The surface this nanobody covers is mostly helical, with a little loop at its edge, and it mixes charged and polar side chains with hydrophobic ones. It belongs to a glycosyltransferase family 25 protein from Paraburkholderia.

Target sequence: MRAFIISLKDSQCESNKEIASILEQGRFEANFIDAVYGPGLSAKEYFVAVRKYFNAGNSLVTPSELGCALSHKKAYEAFLRTGDSHALILEDDVILEANACEKIQRIMGQFGNFEGYLHLGGIEGLLESFGRVGGTICCEVPPVFKVNRSDLRYLYRTVGYVISSAFAKKIVNLMDQDMFVIDDFSHIRQSVQIGEFYFANIVKHPVDPRASSIQSERDLKGSRRASSKLAARIYRKLAMRIEREIDIALRSREKIINQLRAIDAGSLPLE

Starting nanobody: QVQLQESGGGLVQAGGSLRLSCAASGNLFRFISTGWYRQAPGKEREFVAAIWSSGDTDYADSVKGRFTISRDNAKNTVYLQMNSLKPEDTAVYYCASYSGDYWGQGTQVTVSS

Predicted structure:
């Protein structure tokens, strides 16, 4: 199976050489994709691209988020040219532990005819959102979950995943019409009716926000809401926190994080 | 929304040349992969050529060396230069986004012997 690594960096830099070496030892053909530098787009191209998604009530796509989406589109097109049924897609800040490739190959041996999107993790620092993601186990060794469609809005990042060719083609078509944040899986689900979203906790992501240009822009984006007085914003923030705690408590057994705890007592991916 | 419109079809003698144009509407056209397909009467639609957002090109074996696909990003236009035309090239030619269901209306190419 081919792997496609999205990077703004030279493929010959040490971090990219390390990723390529781990992949080749794991029997993946490593193929580097030159990422799109979103801040390098013209102001006209950027604003026209993000306007429709924003006017539909979504958050504003940042220049780096647009670059990221275009970079994943390039990876999908390179994959689709191969004629392969599935591809491993990685961002160059992925952390691949020694057994990561073996686990992916084992999933593909047991579950490799799936249609859709297999999210491979990289959820470090996202406990509040990921703690709300429910799913049904599909494979036990390593564990793979079918993600509940209603919980896709709590699933983030595109650090590492396996995608089917038909699903990738549908996403490229959607991007040809409207640009969106590539990890807006709920938005993708609304437009792409084939396949399912799956989750396996295989890869890791750096916990330092400064290691990601996308995270820096998202931090600067901050709160886009300027309509509330300070006291009202504090109450809303508290209410949102209480709502999350109630949801976690009431639906505890369906949460993927709790199912992983039950399978692997004392070994959690989120610390 | 991608909208595609073909032009440049017509009648040409065998051994002649023709250039098809596909005018595209849409932002970020340089990131859109576009292809040409053709359908002869009584046959299934077949792939002719593609130009990818990377700039890479692919051709069907039946047209390699005779047809050239190109893109002008300033004009949002994809071209198919067809040389050494044969009667077997007679078809309706469609421009399409590679991955999507978006197709032009088609332009007739007729190659007379």
């Amino acid at each position: 199976m081919r792997a496609f690594i999205i990077s703004l960096k030279d493929s010959q830099c040490e971090s990219n050489k390390e990723i390529a070496s781990i992949l080749e030892q794991g029997r993946f053909e490593a193929n580097f994709i030159d990422a799109v530098y979103g801040p390098g787009l013209s102001a006209k191209e950027y604003f026209v691209a993000v306007r429709k998604y924003f006017n539909a009530g979504n958050s504003l796509v940042t220049p780096s988020e647009l670059g990221c989406a275009l970079s994943h589109k390039k990876a999908y097109e390179a994959f689709l040219r191969t004629g392969d049924s599935h591809a491993l897609i990685l961002e160059d800040d992925v952390i691949l532990e020694a057994n990561a490739c073996e686990k992916i190959q084992r999933i593909m041996g047991q579950f490799g005819n799936f249609e859709g999107y297999l999210h491979l993790g990289g959820i470090e620092g996202l406990l509040e959102s990921f703690g709300r993601v429910g799913g049904t186990i599909c494979c036990e060794v390593p564990p793979v979950f079918k993600v509940n469609r209603s919980d896709l809005r709590y699933l983030y990042r595109t650090v590492g995943y396996v995608i089917s060719s038909a699903f990738a083609k549908k996403i490229v078509n959607l991007m040809d019409q409207d640009m969106f944040v590539i990890d807006d899986f709920s938005h993708i689900r609304q437009s792409v009716q084939i396949g399912e979203f799956y989750f396996a906790n295989i890869v890791k992501h750096p916990v330092d926000p400064r290691a990601s240009s996308i995270q820096s822009e998202r931090d600067l984006k901050g709160s886009r809401r300027a309509s509330s007085k300070l006291a009202a914003r504090i109450y809303r923030k508290l209410a949102m926190r209480i709502e999350r705690e109630i949801d976690i408590a009431l639906r505890s057994r369906e949460k993927i994080i709790n199912q992983l705890r039950a399978i692997d007592a004392g070994s959690l991916p989120l610390e | 929304q991608v909208q595609l419109q073909e032009s440049g079809g017509g009648l040409v003698q065998a051994g002649g040349s023709l250039r098809l144009s596909c005018a595209a509407s849409g932002n970020l056209f340089r990131f859109i992969s576009t292809g040409w397909y053709r359908q002869a009467p009584g046959k299934e639609r077949e792939f002719v050529a593609a130009i990818w957002s990377s700039g890479d090109t692919d051709y069907a074996d039946s047209v390699k060396g005779r047809f050239t696909i190109s893109r002008d990003n300033a004009k949002n236009t994809v071209y198919l230069q067809m040389n050494s035309l044969k009667p077997e090239d007679t078809a309706v030619y469609y421009c399409a986004s590679y991955s999507g269901d978006y197709w032009g209306q088609g332009t007739q190419v007729t190659v007379s012997s």

Residues are numbered sequentially along each chain, not by an antibody scheme. All structures and effects described here come from computation, and none from experiment.

At the start, the binder's CDR1 loop lies against the target's V36, L41, E45 and L70, CDR2 meets E77 and R81, and CDR3 reaches L80 and Q177. Each candidate is built from, and compared with, the best design so far, called the parent.

The binder is first altered by R30T and W52Q, and its predicted grip on the target is greatly loosened. In the parent, CDR1's R30 forms a salt bridge with the target's E45, while CDR2's W52 rests against E77 and R81. Threonine has no charge and glutamine no broad ring, so either loss could matter. The candidate has no reliable modelled placement, and the parent stays.

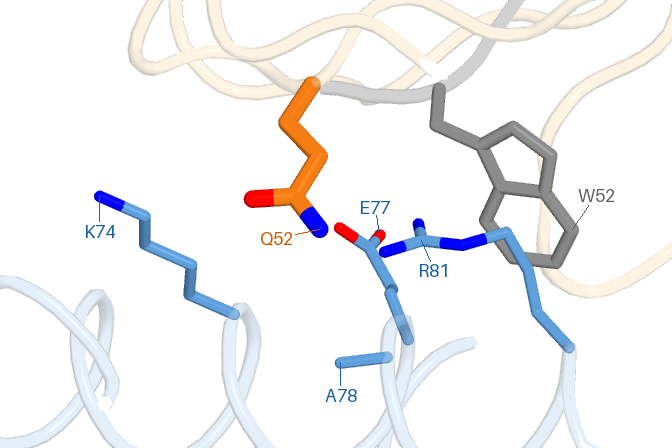
W52Q beside the target's E77 and R81, with the old side chain in gray, the new one in orange and target residues in blue. Each close-up shows one of several predicted models, with close polar atoms joined by dashes; the text counts only contacts that most of the models share.

In silico, F31M should sharply lower affinity. F31, in CDR1, nestles against the target's V36, L41 and L70, and its backbone hydrogen-bonds to K73. Methionine is also hydrophobic, yet with it the binder finds no dependable position. This single replacement suggests that the patch needs the shape of a flat, rigid ring as well as greasiness. F31 is retained.

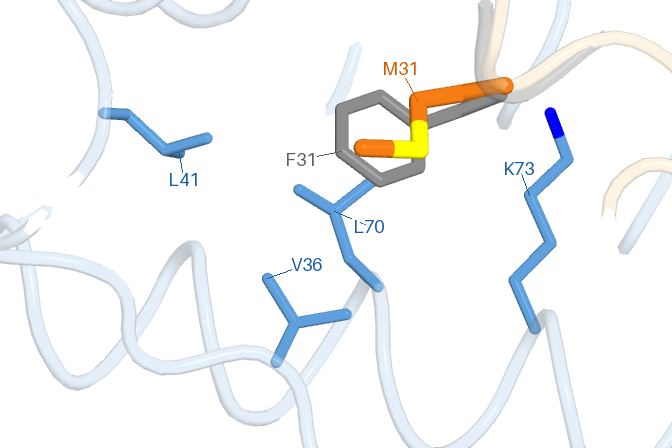
F31M among the target's V36, L41, L70 and K73.

For S97I, in CDR3, the predicted effect on binding is favorable. Serine only grazes the target's D176, and so does isoleucine, so the contacts do not explain the gain. The branched side chain may steady the loop. This candidate becomes the parent.

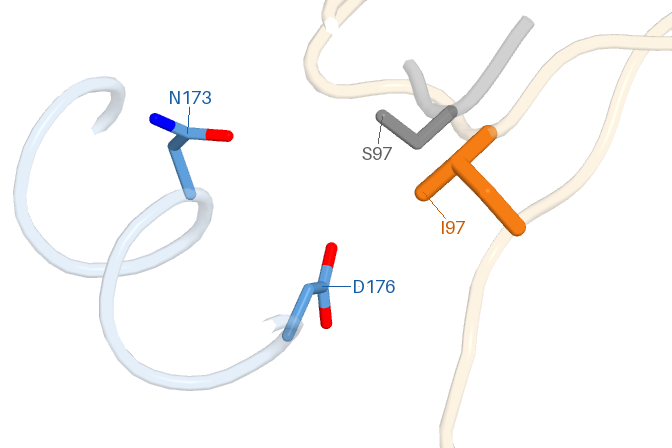
S97I near the target's N173 and D176.

With W52Y and S53Y in CDR2, the binder is expected to fall far short of the parent. Y52 still lies on the target's E77 and R81. Position 53, however, trades serine's hydrogen bond to E77 for one to the backbone of L70, and its ring presses on K73 and K74. The binder shifts, pulling its L28 off the target's E45 and its F31 off V36. The added bulk at 53 plausibly displaces it, though neither replacement is tested alone. Both are dropped.

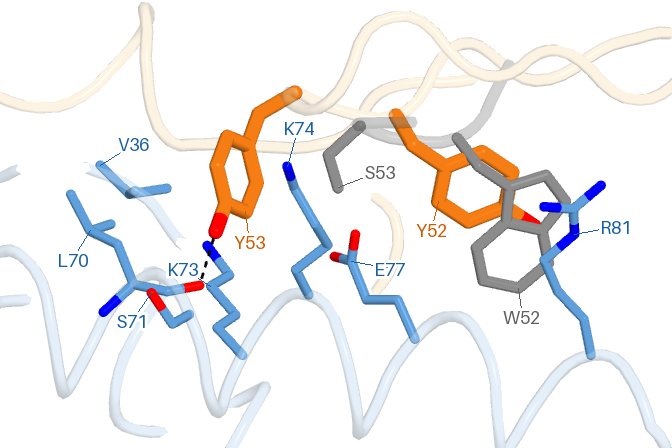
W52Y and S53Y with the target's L70, K73, K74, E77 and R81.

The next candidate carries G26D and Y98W, and its modelled hold on the target tightens. In CDR1, glycine has no lasting contact, whereas aspartate brushes the target's V48. In CDR3, tryptophan lies against L80 and K169 just as tyrosine does, perhaps covering more of their nonpolar surface. The credit cannot be divided, and both replacements enter the parent.

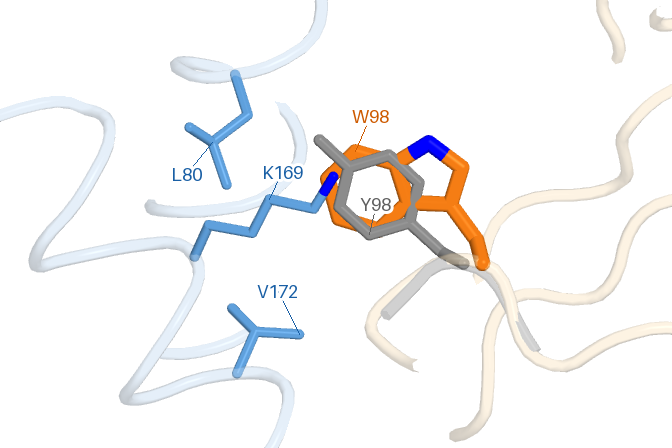
Y98W beside the target's L80, K169 and V172.

Computationally, D56W with S99R should reduce affinity substantially. The parent's D56, in CDR2, forms a salt bridge with the target's R81. Its S99, in CDR3, tucks against V172 and N173 and hydrogen-bonds to D176. Arginine might seem a good partner for D176, but it is much longer than serine and would bring positive charge near the target's K169 and K170. With two bulky newcomers, no credible complex emerges, and the candidate is set aside.

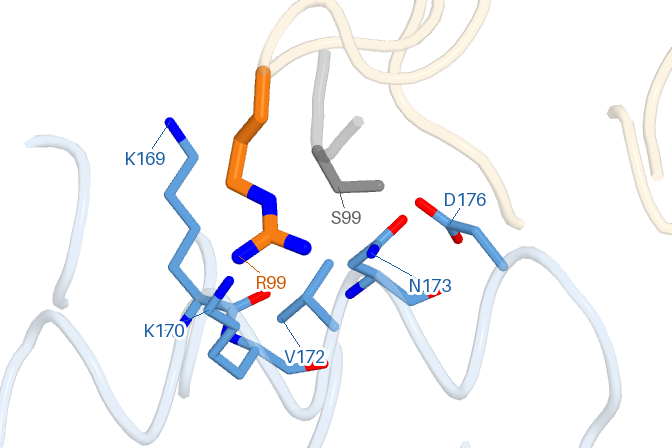
S99R, overlaid on the parent's pose, near the target's K169, K170, V172, N173 and D176.

The pair D26K and Y102H is predicted to be strongly unfavorable for binding. The parent's D26 only skims the target's V48, while Y102, at the end of CDR3, both touches and hydrogen-bonds to Q177. Lysine reverses the charge at 26, and histidine has less reach than tyrosine. The model cannot place this candidate with confidence, leaving the cause open and the parent unchanged.

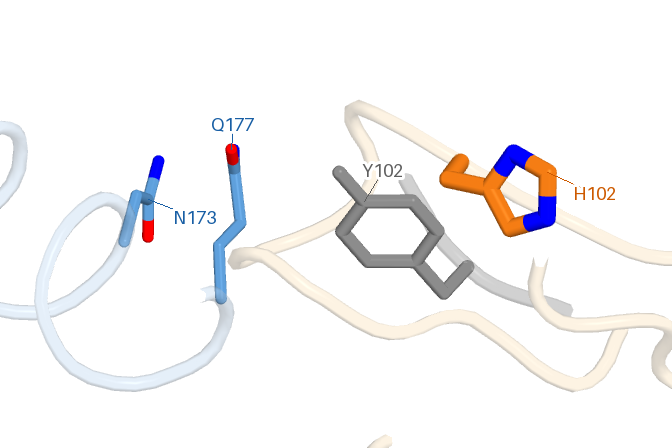
Y102H near the target's N173 and Q177.

Carrying D56T, D58H and D101V, the binder should underperform the parent by a wide margin. D56 and D58 in CDR2 both form salt bridges with the target's R81, whereas D101 in CDR3 has no consistent partner. The candidate has no trustworthy pose, possibly because R81 is left without either acidic partner. It is not kept.

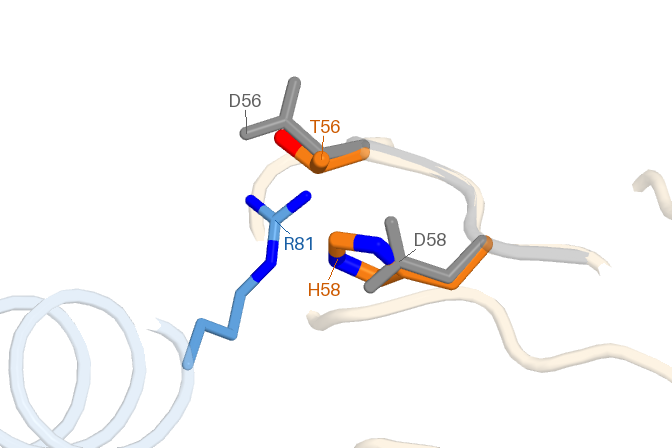
D56T and D58H, overlaid on the parent's pose, beside the target's R81.

When the binder receives R30Y, D56S and Y102D, its computed grip becomes much weaker. These replacements remove the charges that pair with the target's E45 and R81 at positions 30 and 56, along with the ring that meets Q177. No convincing arrangement is found. Both candidates lacking R30 fare badly, which is consistent with an important salt bridge, but both carry other changes. The parent stands.

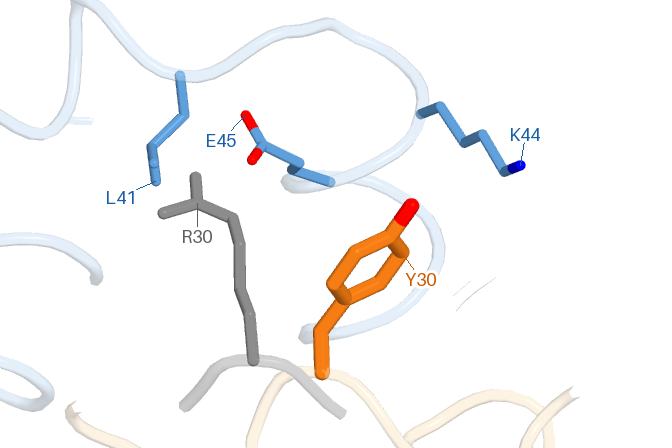
R30Y beside the target's L41, K44 and E45.

In the model, W52V with Y102W should cut affinity steeply. Valine is too small to reproduce the binder's tryptophan surface against the target's E77 and R81. At 102, tryptophan lacks the hydroxyl that tyrosine can offer Q177. The binding position becomes uncertain, and the candidate is discarded. Three substitutes for W52 have now accompanied large predicted losses, though never on their own.

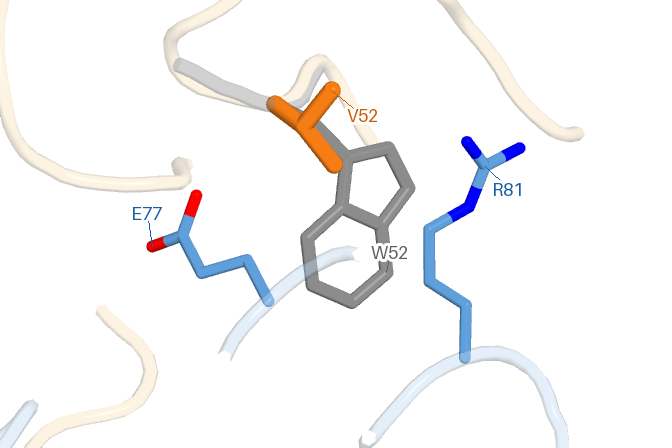
W52V, overlaid on the parent's pose, with the target's E77 and R81.

Combining N27I, D56T and D101V has a favorable predicted effect. In CDR1, position 27 goes from leaning on the target's K44 to lightly touching V48 and D176. T56 gives up the salt bridge but stays against R81, and V101 gains contact with N173 and Q177. Elsewhere, the binder's D26 acquires a salt bridge to the target's R51, L28 moves from A49 to L70, and the S99 backbone hydrogen-bonds to N173, while Y102 loses its hydrogen bond to Q177. All three replacements are carried forward.

D56T and D101V appeared earlier alongside D58H, on the same parent, with the opposite result. The comparison suggests that D58 is the more valuable partner for R81, although N27I could also account for the difference.

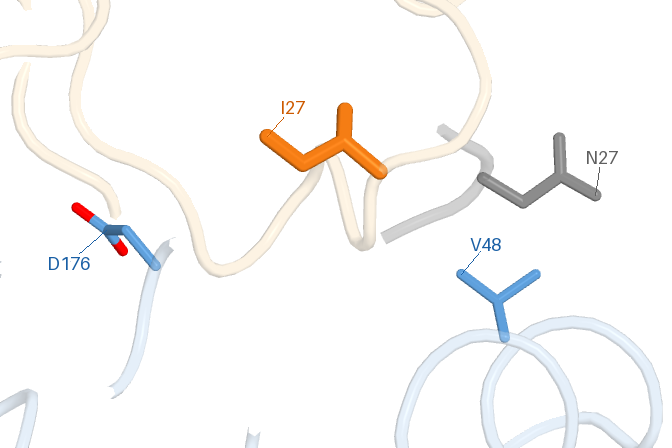
N27I near the target's V48 and D176, with the old binder overlaid on the new pose.

With D26G, L28I and I32Y, all in CDR1, the binder is predicted to trail the parent badly. Glycine removes the salt bridge to the target's R51. Isoleucine branches closer to the backbone than L28, which fits against E45 and L70, and tyrosine adds bulk where I32 meets D176. Any of these could explain the lack of a well-defined complex, and none is adopted.

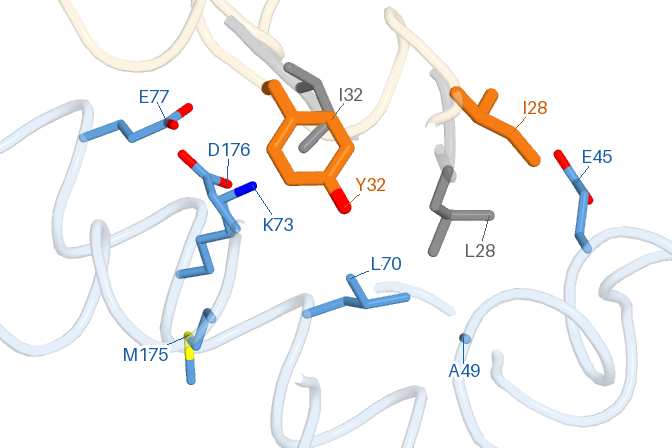
L28I and I32Y, overlaid on the parent's pose, near the target's E45, L70, K73, E77 and D176.

The binder is next altered by I32A alone, which greatly loosens its modelled grip. I32 rests against the target's D176, and with alanine there the binder no longer settles reliably. That is a large effect for a modest contact, so isoleucine may also support the shape of CDR1. It stays in the parent.

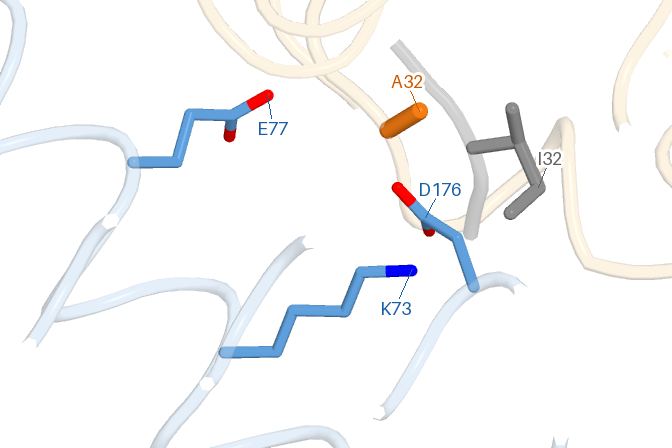
I32A with the target's K73, E77 and D176.

By calculation, I27V with F31W should lower affinity considerably. Valine keeps the light touch on the target's V48 and D176. Tryptophan keeps phenylalanine's contacts with V36, L41 and L70, and the backbone bond to K73. The losses appear elsewhere: the binder's L28 leaves L70, and the S99 backbone loses its bond to N173. The larger ring may nudge the binder out of register, though I27V cannot be excluded. The parent is retained.

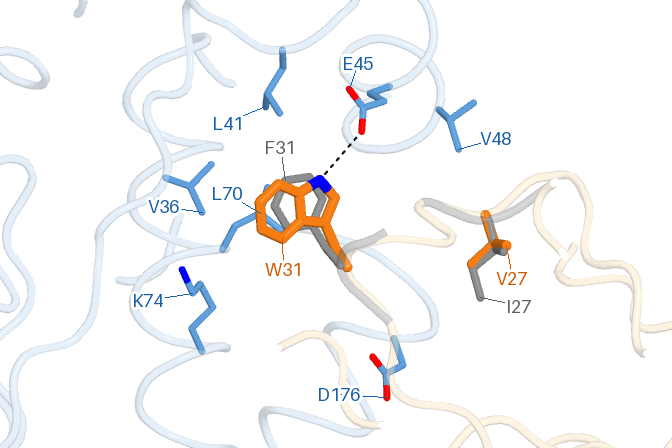
I27V and F31W among the target's V36, L41, V48, L70 and D176.

For I97L and W98L in CDR3, the computed effect is favorable. Leucine at 97 lies against the target's D176, as isoleucine has come to do in the parent. L98 gives up tryptophan's contacts with L80 and K169, and the binder's I32 loses touch with D176. These contacts do not account for the improvement, but they suggest that a ring at 98 is dispensable. Both replacements are kept.

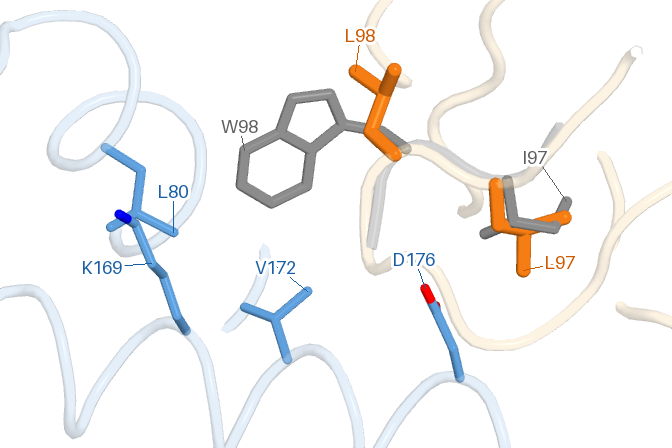
I97L and W98L near the target's L80, K169, V172 and D176.

This candidate is the best overall. It differs from the start by G26D, N27I, D56T, S97L, Y98L and D101V, has a confidently modelled interface, and is predicted to bind far better.

Final nanobody: QVQLQESGGGLVQAGGSLRLSCAASDILFRFISTGWYRQAPGKEREFVAAIWSSGTTDYADSVKGRFTISRDNAKNTVYLQMNSLKPEDTAVYYCALLSGVYWGQGTQVTVSS

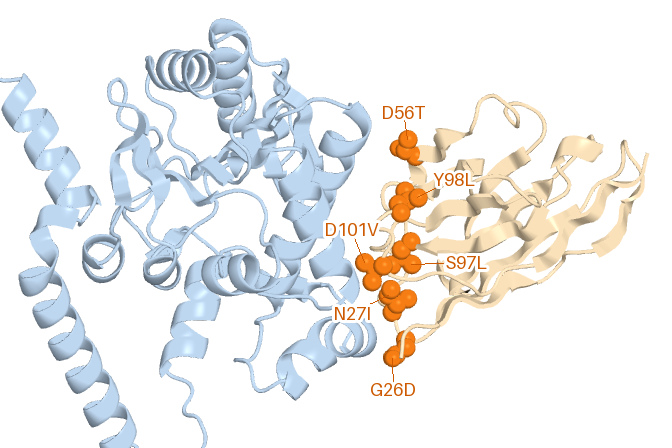
The final complex, with the target in pale blue, the binder in pale orange and side chains that differ from the start as orange spheres.

On this target, the predictions favor a closely fitted CDR1: phenylalanine at binder position 31 for the target's V36, L41 and L70, leucine at 28 beside it, and isoleucine at 32. The evidence is clearest for 31 and 32, each tested alone. The favored design also pairs three charges, setting the binder's D26, R30 and D58 against the target's R51, E45 and R81. In CDR2, W52 covers the target's E77 and R81, while the binder's small S53, like S33 in CDR1, hydrogen-bonds to E77. In CDR3, the predictions favor aliphatic side chains at 97 and 101 around a small, polar S99, together meeting the target's V172, N173, D176 and Q177.

Binder positions 56 and 98 appear more forgiving, since the best design does without the acid at one and the ring at the other. The predictions disfavor methionine at 31 and alanine at 32. With less certainty, because these changes came in combinations, they also argue against a larger ring at 31, a smaller side chain at 52, bulk at 53 or 99, and removing the charges at 26, 30 or 58.